# A nanobody against a PepSY domain protein

The target is a PepSY domain-containing protein from Bacillales.

Target sequence: MYKKYKKIISEKHAQGIALKRVPGNIQDVDMELEYGVMFYKFYILTEDSKRFKVEVDATSGKILRVKQKKQDD

Starting nanobody, numbered sequentially along its chain: QVQLQESGGGLVQAGGSLRLSCAASGRTSSINLIGWFRQAPGKEREFVATIIVGNGILYYTDSVKGRFTISRDNAKNTVYLQMNSLKPDDTAVYYCAAAVANPGGTISLRRFAYWGQGTQVTVSS

Predicted structure:
């Protein structure tokens, strides 16, 4: 009997992956499904006040996207 | 547009089992993803398990692998979480959540999901 399932890494595990790539403080997190891919999206504020969005594949833990947001007012 | 009602929570001894139910009503045909989150005291709400309606693929967080089973009864618009081998660390409020697709095919479980009221699960040693 085959089961169609995928394991999701914990948010805490994915947070560690995101912070290793972009050190800073987690401001917010979301979980999204886009075109069959489940991922965590972390919003990170760096020590030098830059804002990043890091997307981590929730099944593999691979970094999907790293994007620096424009400086806020 | 979508309402979710959980049931089946309660107090159980470690090693025991519970089955949670989530009845969906309203515009249920728009639901693309439905599943369960939980929030333990003093902790952030975390993903537990979900089923993707269109293809039936199941997702589980690693800590419940092999112990919890999500299933869906399409005829009743009901999703179940069978929880076996329960541990005190499973103590939490369990929430049913459902999501619909955005025009771009993106679903946000926090921004577009519908949530039930939560049902308490307490696992004593």
């Amino acid at each position: 009997m085959y089961k169609k399932y995928k394991k999701i890494i914990s948010e805490k595990h994915a947070q560690g992956i995101a912070l290793k790539r972009v050190p800073g403080n987690i401001q917010d997190v979301d979980m999204e499904l886009e075109y069959g891919v489940m991922f965590y999206k972390f919003y990170i504020l760096t020590e030098d006040s830059k804002r990043f969005k890091v997307e981590v594949d929730a099944t593999s833990g691979k970094i999907l996207r790293v994007k620096q947001k424009k400086q806020d007012d | 547009q979508v309402q979710l009602q959980e049931s089946g929570g309660g107090l159980v001894q470690a090693g025991g089992s519970l089955r949670l139910s989530c009845a969906a009503s309203g515009r249920t045909s728009s639901i693309n993803l439905i599943g369960w989150f939980r929030q333990a005291p003093g902790k952030e709400r975390e993903f537990v398990a979900t089923i993707i309606v269109g293809n039936g693929i199941l997702y589980y967080t690693d800590s419940v692998k092999g112990r919890f089973t999500i299933s869906r009864d399409n005829a009743k618009n009901t999703v179940y979480l069978q929880m076996n081998s329960l541990k005190p660390d499973d103590t939490a409020v369990y929430y049913c959540a459902a999501a619909v697709a955005n025009p771009g095919g993106t679903i946000s479980l926090r921004r577009f999901a519908y949530w039930g009221q939560g049902t308490q699960v307490t696992v004593s040693s």

All structures here are computer models, and every effect on binding is predicted from them rather than measured.

## CDR3, CDR2 and the target's strands

What is the predicted binding consequence of T106V and R111K in the binder's CDR3? None. Thr106 lies against target Glu32 and hydrogen-bonds to Glu34; valine, similar in shape but lacking the hydroxyl, simply rests against them. Arg111 forms a salt bridge with target Asp30, while lysine stays beside Asp30 and pairs with Asp28. Keeping a positive charge near these acids may explain the tolerance. The starting nanobody remains the working design.

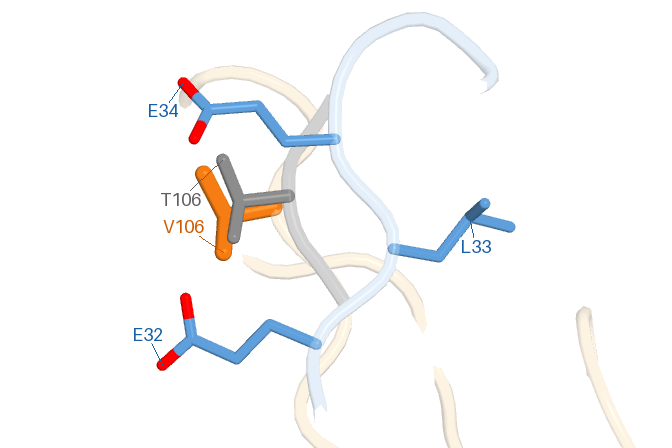
T106V beside target Glu32, Leu33 and Glu34, with the old side chain gray, the new one orange and the target's residues blue. The close-ups each come from a single predicted structure, whose polar contacts are dashed; the discussion ignores those that don't recur across predictions.

Do L58N and Y59H in CDR2 raise predicted binding? They don't; they lower it. Leu58 makes backbone hydrogen bonds with target Lys4 and Lys6 and leans on Tyr5, while binder Tyr59 covers target Lys6, Ile8, Met38 and Thr59. The replacements are more polar and may cover this patch poorly, though the variant cannot be placed reliably enough to tell. Neither is kept.

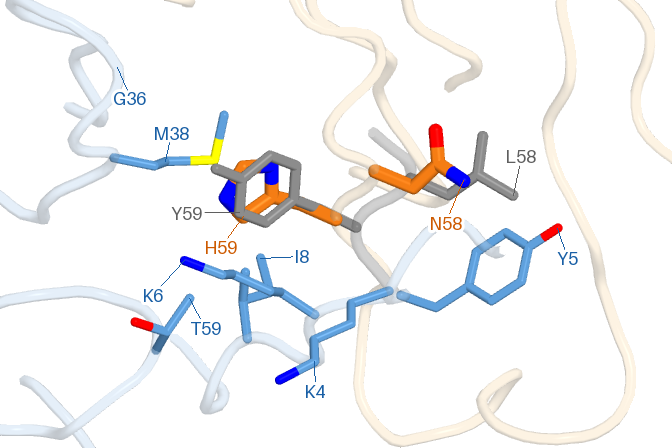
L58N and Y59H near target Lys4, Tyr5, Lys6, Ile8 and Met38.

How do T106M, I107V and R111T in CDR3 affect modelled binding strength? It decreases. Binder Ile107 meets target Leu33 through both a backbone hydrogen bond and its side chain, which valine shortens. The other mutations remove the hydroxyl facing target Glu34 and the charge facing Asp30. Any of these could matter, and the model offers no dependable arrangement to separate them.

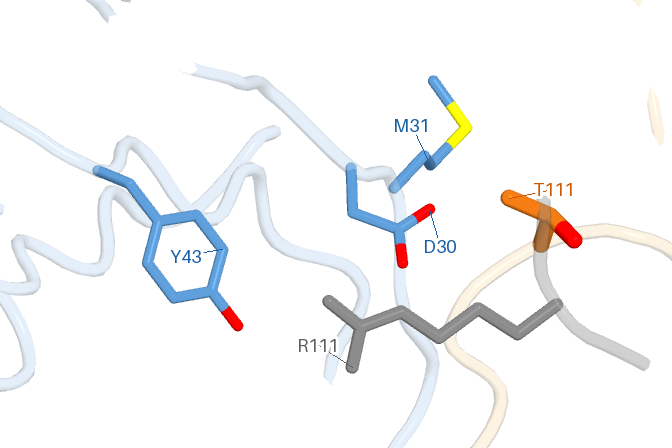
R111T near target Asp30, Met31 and Tyr43.

Is a variant with N55F in CDR2 and G104S and G105P in CDR3 likely to gain or lose affinity? It is predicted to lose it. Asn55 has no lasting contact, Gly104 grazes target Tyr35, and Gly105 brushes target Leu33 through Tyr35. Such light contacts do not explain the loss, and the new binding geometry is uncertain. Proline may deny the loop a bend that glycine allows.

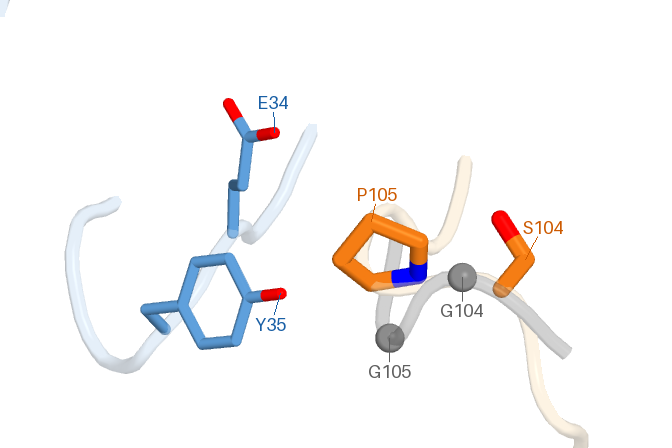
G104S and G105P beside target Glu34 and Tyr35.

What verdict describes the predicted effect of I57E and Y59T in CDR2 with S108D in CDR3? Decline. Ile57 only skims target Lys4 and Lys6, but threonine at 59 gives up the ring lying on target Ile8 and Met38. Ser108 hydrogen-bonds to target Asp30, so aspartate would put like charges together. These are plausible costs, although no trustworthy complex emerges to confirm them.

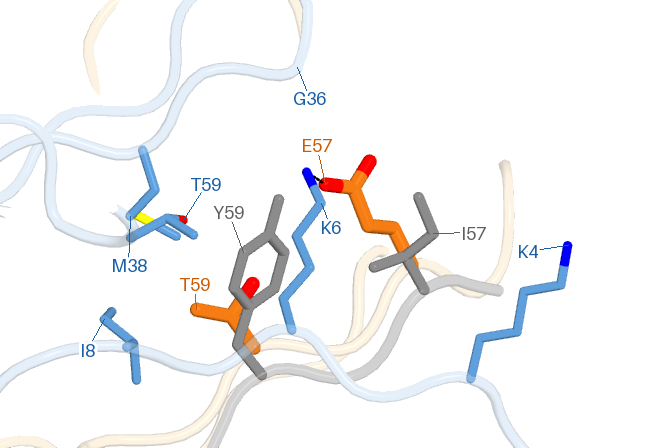
I57E and Y59T near target Lys4, Lys6, Ile8 and Met38.

Is binding expected to rise with Y59R in CDR2 and G104D and R110L in CDR3? No, it is expected to fall, and the variant's position on the target is unresolved. Arginine at 59 would bring a positive charge to target Lys6 and a largely nonpolar patch. Arg110 lies along target Val29 and Asp30, with a backbone hydrogen bond to the latter; leucine removes its charge from this acidic area. Aspartate at 104 adds an acid near target Tyr35. The blame cannot be divided.

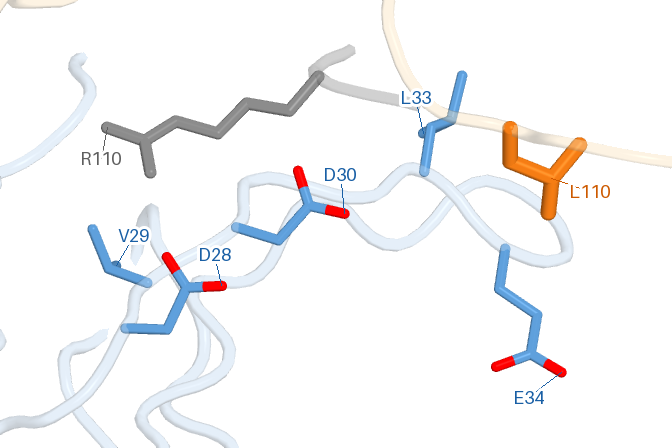
R110L, with the variant laid onto the earlier design's pose, near target Asp28, Val29, Asp30, Leu33 and Glu34.

## Around the binder's Arg110 and Arg111

What impact do L58Y in CDR2 and R110Y in CDR3 have on predicted binding strength? It is about the same, although the nanobody shifts. Tyr58 keeps leucine's contacts and also reaches target Lys3. Tyr110 leaves target Val29 and Asp30 for a backbone hydrogen bond with target Leu33, a bond that binder Ile107 loses. New contacts form with target Glu32, Tyr35 and Met38, while the framework loosens at target Lys7 and Ile8. Gains and losses seem to cancel, and the working design stays as it is.

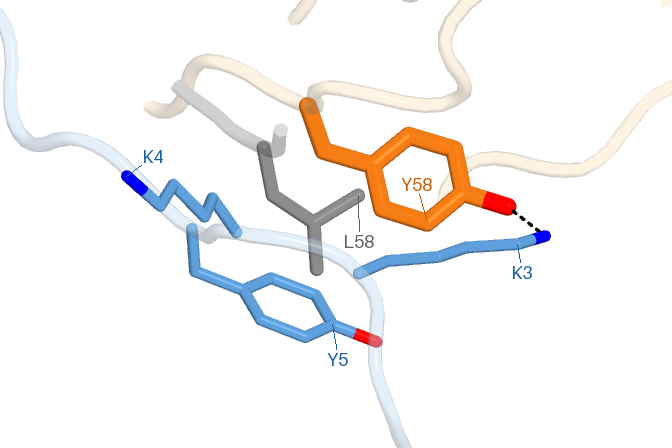
L58Y beside target Lys3, Lys4 and Tyr5.

Should we expect a gain or a loss of affinity from L33E in CDR1 and R110T in CDR3? A loss is predicted. The binder's Leu33 touches the target's own Leu33, a greasy partner that would probably suit glutamate poorly. Threonine also lacks the reach and charge of Arg110 beside target Asp30. With no convincing model of the bound variant, both explanations remain inferences.

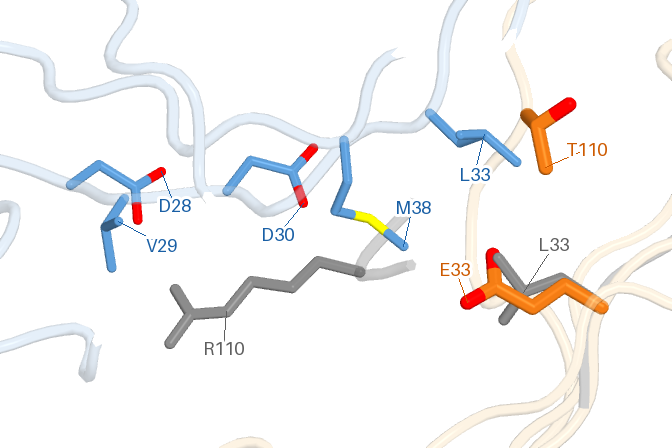
L33E and R110T, with the variant laid onto the earlier design's pose, near target Val29, Asp30, Leu33 and Met38.

How does modelled binding respond to L33M in CDR1 with R110K and R111Y in CDR3? Decline. Methionine stays nonpolar opposite target Leu33, and lysine keeps the charge at 110. The sharpest chemical change is tyrosine at 111, which cannot form a salt bridge with target Asp30. That makes it a suspect, but the variant's contacts are too uncertain to read.

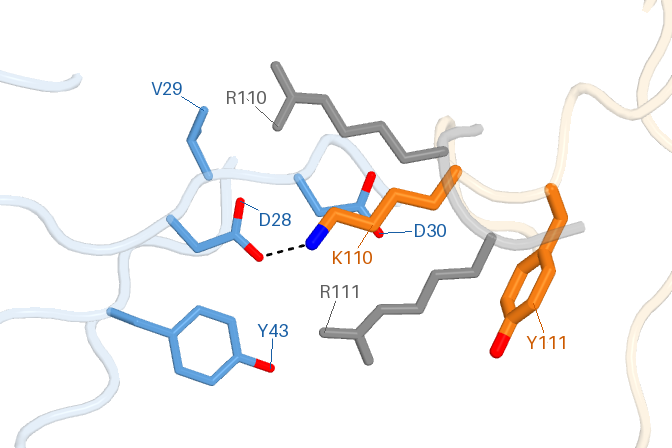
R110K and R111Y near target Asp28, Val29, Asp30 and Tyr43.

Do G104R and R111S in CDR3 strengthen predicted binding? They don't; they weaken it, and leave the docking in doubt. The net charge is unchanged, but a positive group moves from a salt bridge with target Asp30 to a position that hardly meets target Tyr35. Where a charge sits may matter more than the total.

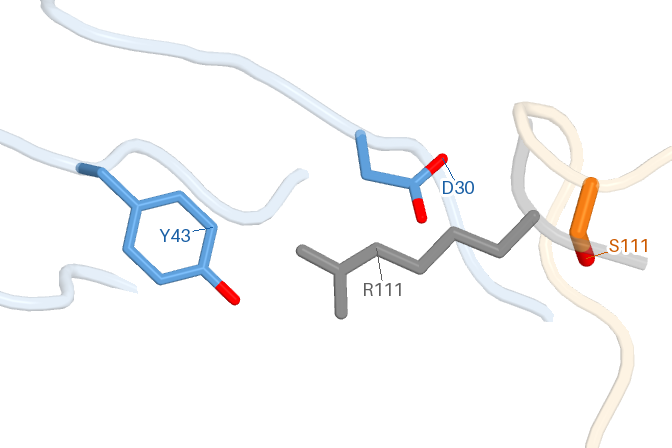
R111S near target Asp30 and Tyr43.

## Backbone pairing at the binder's Leu58 and Leu109

What happens to computed binding strength with L58R in CDR2 and L109F and R111G in CDR3? It decreases. Leu109 rests on target Met31 and hydrogen-bonds to its backbone, a close approach that a phenyl ring might crowd. Arginine at 58 would sit by the target's lysine-rich strand, and glycine at 111 forfeits the salt bridge to Asp30. The model settles on no clear complex, so no single cause stands out.

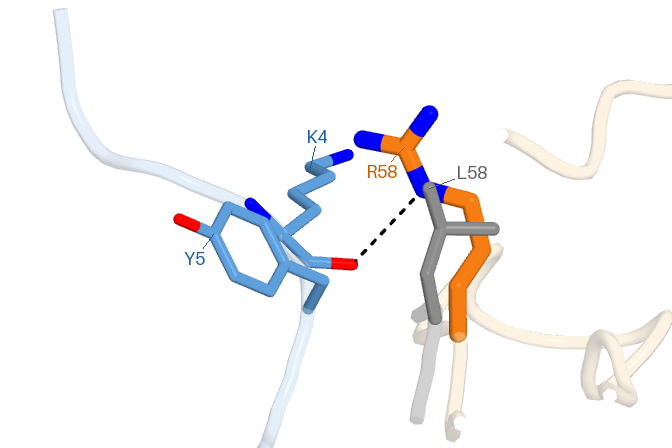
L58R beside target Lys4 and Tyr5.

Is affinity likely to be gained or lost with L58Y in CDR2 and L109W in CDR3? Lost, according to the prediction, which finds no secure fit. Tyr58 has already been tolerated beside target Tyr5, albeit with a different accompanying mutation. Suspicion therefore falls on tryptophan, which may be too bulky where Leu109 meets target Met31.

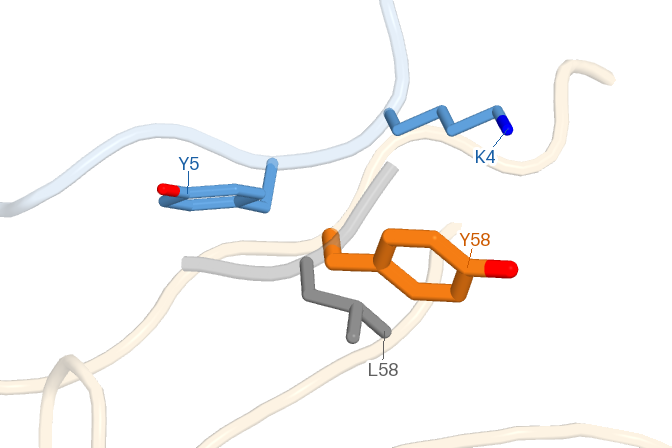
L58Y next to target Lys4 and Tyr5.

## CDR2 and the margins of the interface

Which word sums up the predicted consequence of N55I and I57T in CDR2 with G104M in CDR3? Improvement. Position 55 still has no steady partner, Thr57 grazes target Lys4 but no longer Lys6, and Met104 gives up glycine's faint touch on target Tyr35. Elsewhere, binder Leu109 gains contact with target Glu32, binder Tyr59 leaves target Thr59, and Thr106 loses its hydrogen bond to target Glu34. These contacts do not explain the gain. All three mutations enter the working design.

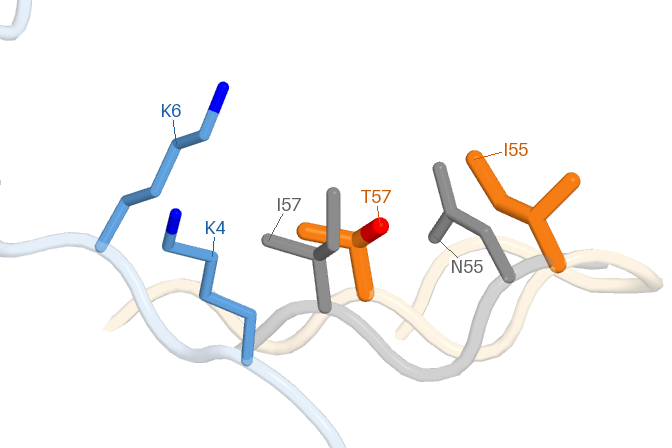
N55I and I57T, shown with target Lys4 and Lys6.

Do I51Y, I52L and L58I in CDR2 raise predicted binding over this working design? They don't; they lower it. Ile51 makes no regular contact, Ile52 touches target Leu33, and Leu58 pairs with the backbone of target Lys4 and Lys6. A large ring at 51 or a branch closer to the backbone at 58 could disturb the loop, but the variant's placement is too doubtful to say.

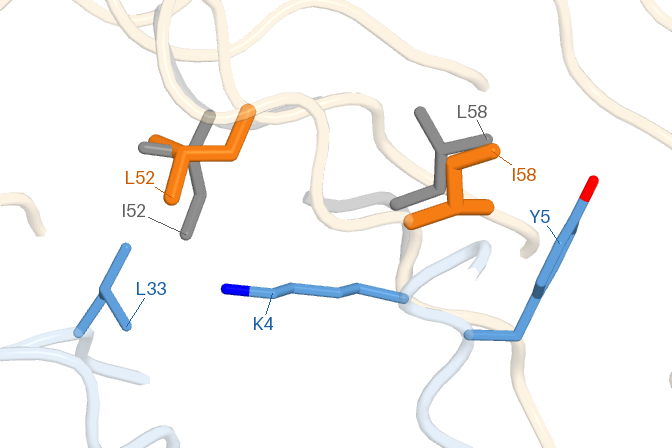
I52L and L58I near target Lys4, Tyr5 and Leu33.

How do I52L in CDR2 and F112P in CDR3 change modelled binding strength? It increases. Leu52 lies against target Leu33 as isoleucine did, and neither residue at 112 holds a steady contact. Binder Thr106 regains its hydrogen bond to target Glu34, while Arg111 leaves target Tyr43. Proline may steady CDR3, though its effect is not isolated. Both mutations are carried forward, and the previous trial's loss now looks more likely to come from I51Y or L58I.

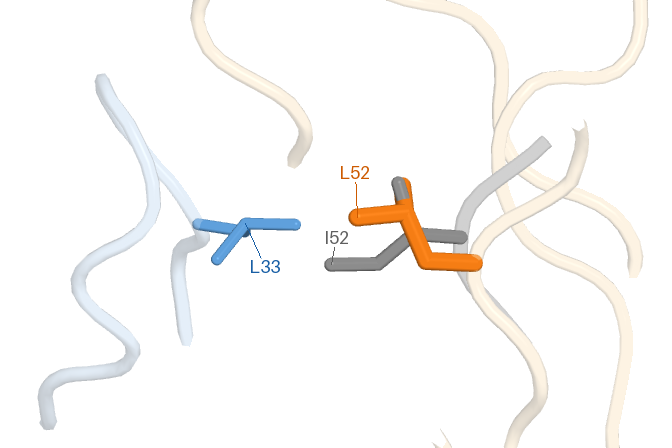
I52L against target Leu33.

Are T57S in CDR2 and S108N in CDR3 likely to add or cost affinity? Likely neither; predicted affinity holds. Thr57 by now rests on target Lys4, which the smaller serine only brushes. Asn108 keeps serine's hydrogen bond to target Asp30, suggesting that either neutral donor serves. Binder Tyr59 replaces binder Leu33 against target Leu33, and Arg110 loses its backbone hydrogen bond to target Asp30. The working design is unchanged.

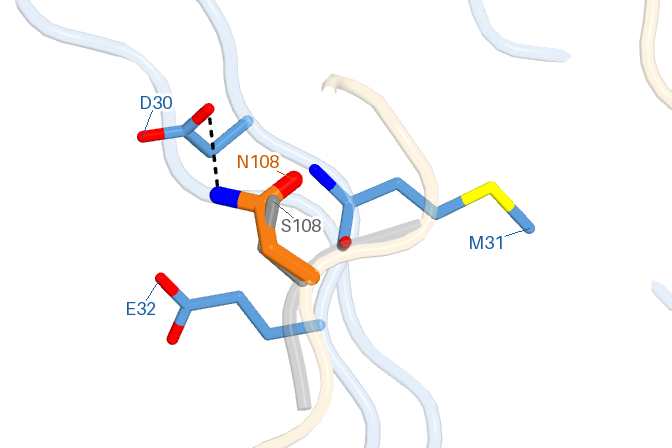
S108N beside target Asp30, Met31 and Glu32.

## CDR3 along the target's Asp28 to Glu34

What is predicted for binding with Y59P in CDR2 and L109Y in CDR3? Decline, and a large one, with no credible bound arrangement. Proline removes the ring covering target Lys6, Ile8 and Met38, and may distort the strand between binder Leu58 and Tyr60, which both pair with the target's backbone. Tyrosine may overfill the space where Leu109 now meets target Met31, Glu32 and Met38.

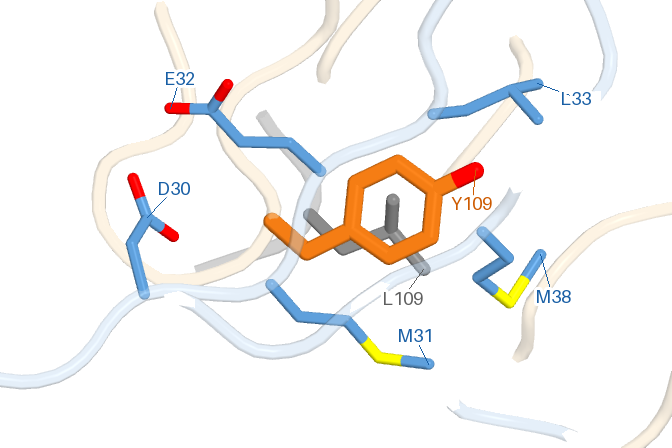
L109Y near target Asp30, Met31, Glu32, Leu33 and Met38.

Do T106I and I107H in CDR3 improve predicted binding? They don't; they reduce it. Ile106 touches target Glu34 but loses threonine's hydrogen bond to it and the contact with Glu32. His107 keeps the backbone bond to target Leu33, yet its side chain no longer nestles there. Since valine at 106 was tolerated without that hydroxyl, the lost packing is the likelier cause.

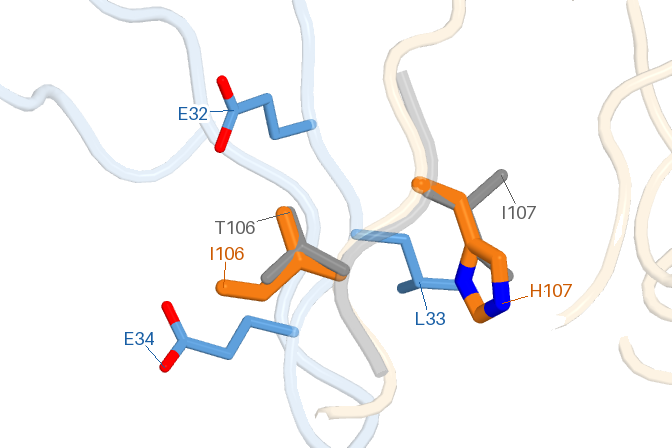
T106I and I107H beside target Glu32, Leu33 and Glu34.

What do L109A and R111K in CDR3 do to computed binding strength? It increases. Ala109 lets go of target Glu32 but keeps the backbone bond to Met31 and contact with Met31 and Met38. Arg111 by now bridges to target Asp28 and Asp30; lysine keeps the Asp28 bridge and rests on Asp30. Binder Arg110 trades its backbone bond to target Asp30 for one to Met31 and gains contact with Val29, while the Leu33 residues of binder and target part. A smaller residue at 109 may let the backbones settle closer, although lysine could contribute too. Both mutations are kept.

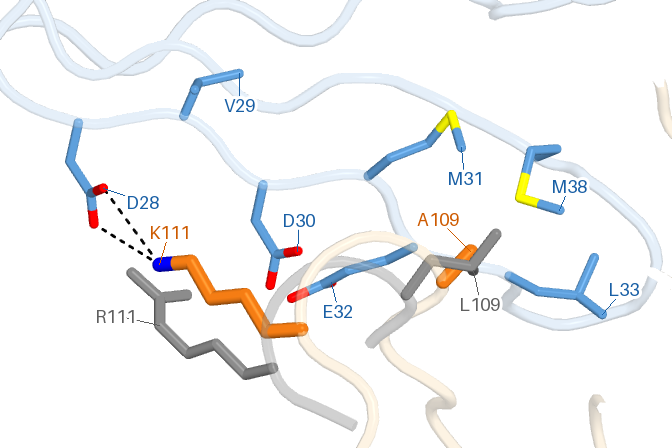
L109A and R111K along target Asp28 to Leu33, with Met38.

## What the target wants

The best design carries I52L, N55I, I57T, G104M, L109A, R111K and F112P. It is predicted to bind far better than the starting nanobody, and its modelled interface is moderately confident.

Its sequence: QVQLQESGGGLVQAGGSLRLSCAASGRTSSINLIGWFRQAPGKEREFVATILVGIGTLYYTDSVKGRFTISRDNAKNTVYLQMNSLKPDDTAVYYCAAAVANPMGTISARKPAYWGQGTQVTVSS

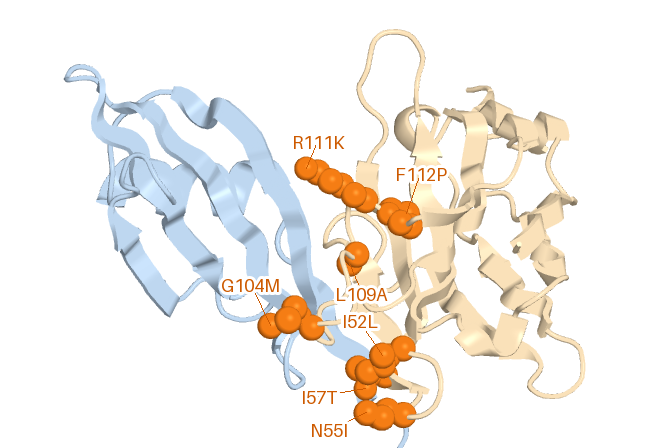
The whole final complex, with the target pale blue, the binder pale orange and side chains that differ from the start as orange spheres.

The predictions favor a binder that pairs its backbone with exposed target strands. Binder Leu58, Tyr60 and Asp62 run along target Lys4 to Ile8, with Asp62 also forming a salt bridge to Lys7. Binder Ile107, Ala109 and Arg110 bond to the backbone of target Met31 and Leu33.

Between these strands, the models favor nonpolar cover: binder Phe47 on target Ile8 and Met31, Tyr59 on Ile8 and Met38, and Leu52 and Ile107 on target Leu33. The target's acids are best met by a neutral hydrogen-bond donor at 108 facing Asp30, arginine at 110, which in the final model reaches Glu11, and a positive charge at 111 facing Asp28 and Asp30. Threonine suits 106, and alanine fits at 109.

The predictions disfavor variants that replace Tyr59 or Ile107, put an aromatic ring at 109, remove the charge at 111, or place an acid at binder position 33 or 108. Because mutations always came in groups, these are patterns across variants rather than isolated effects.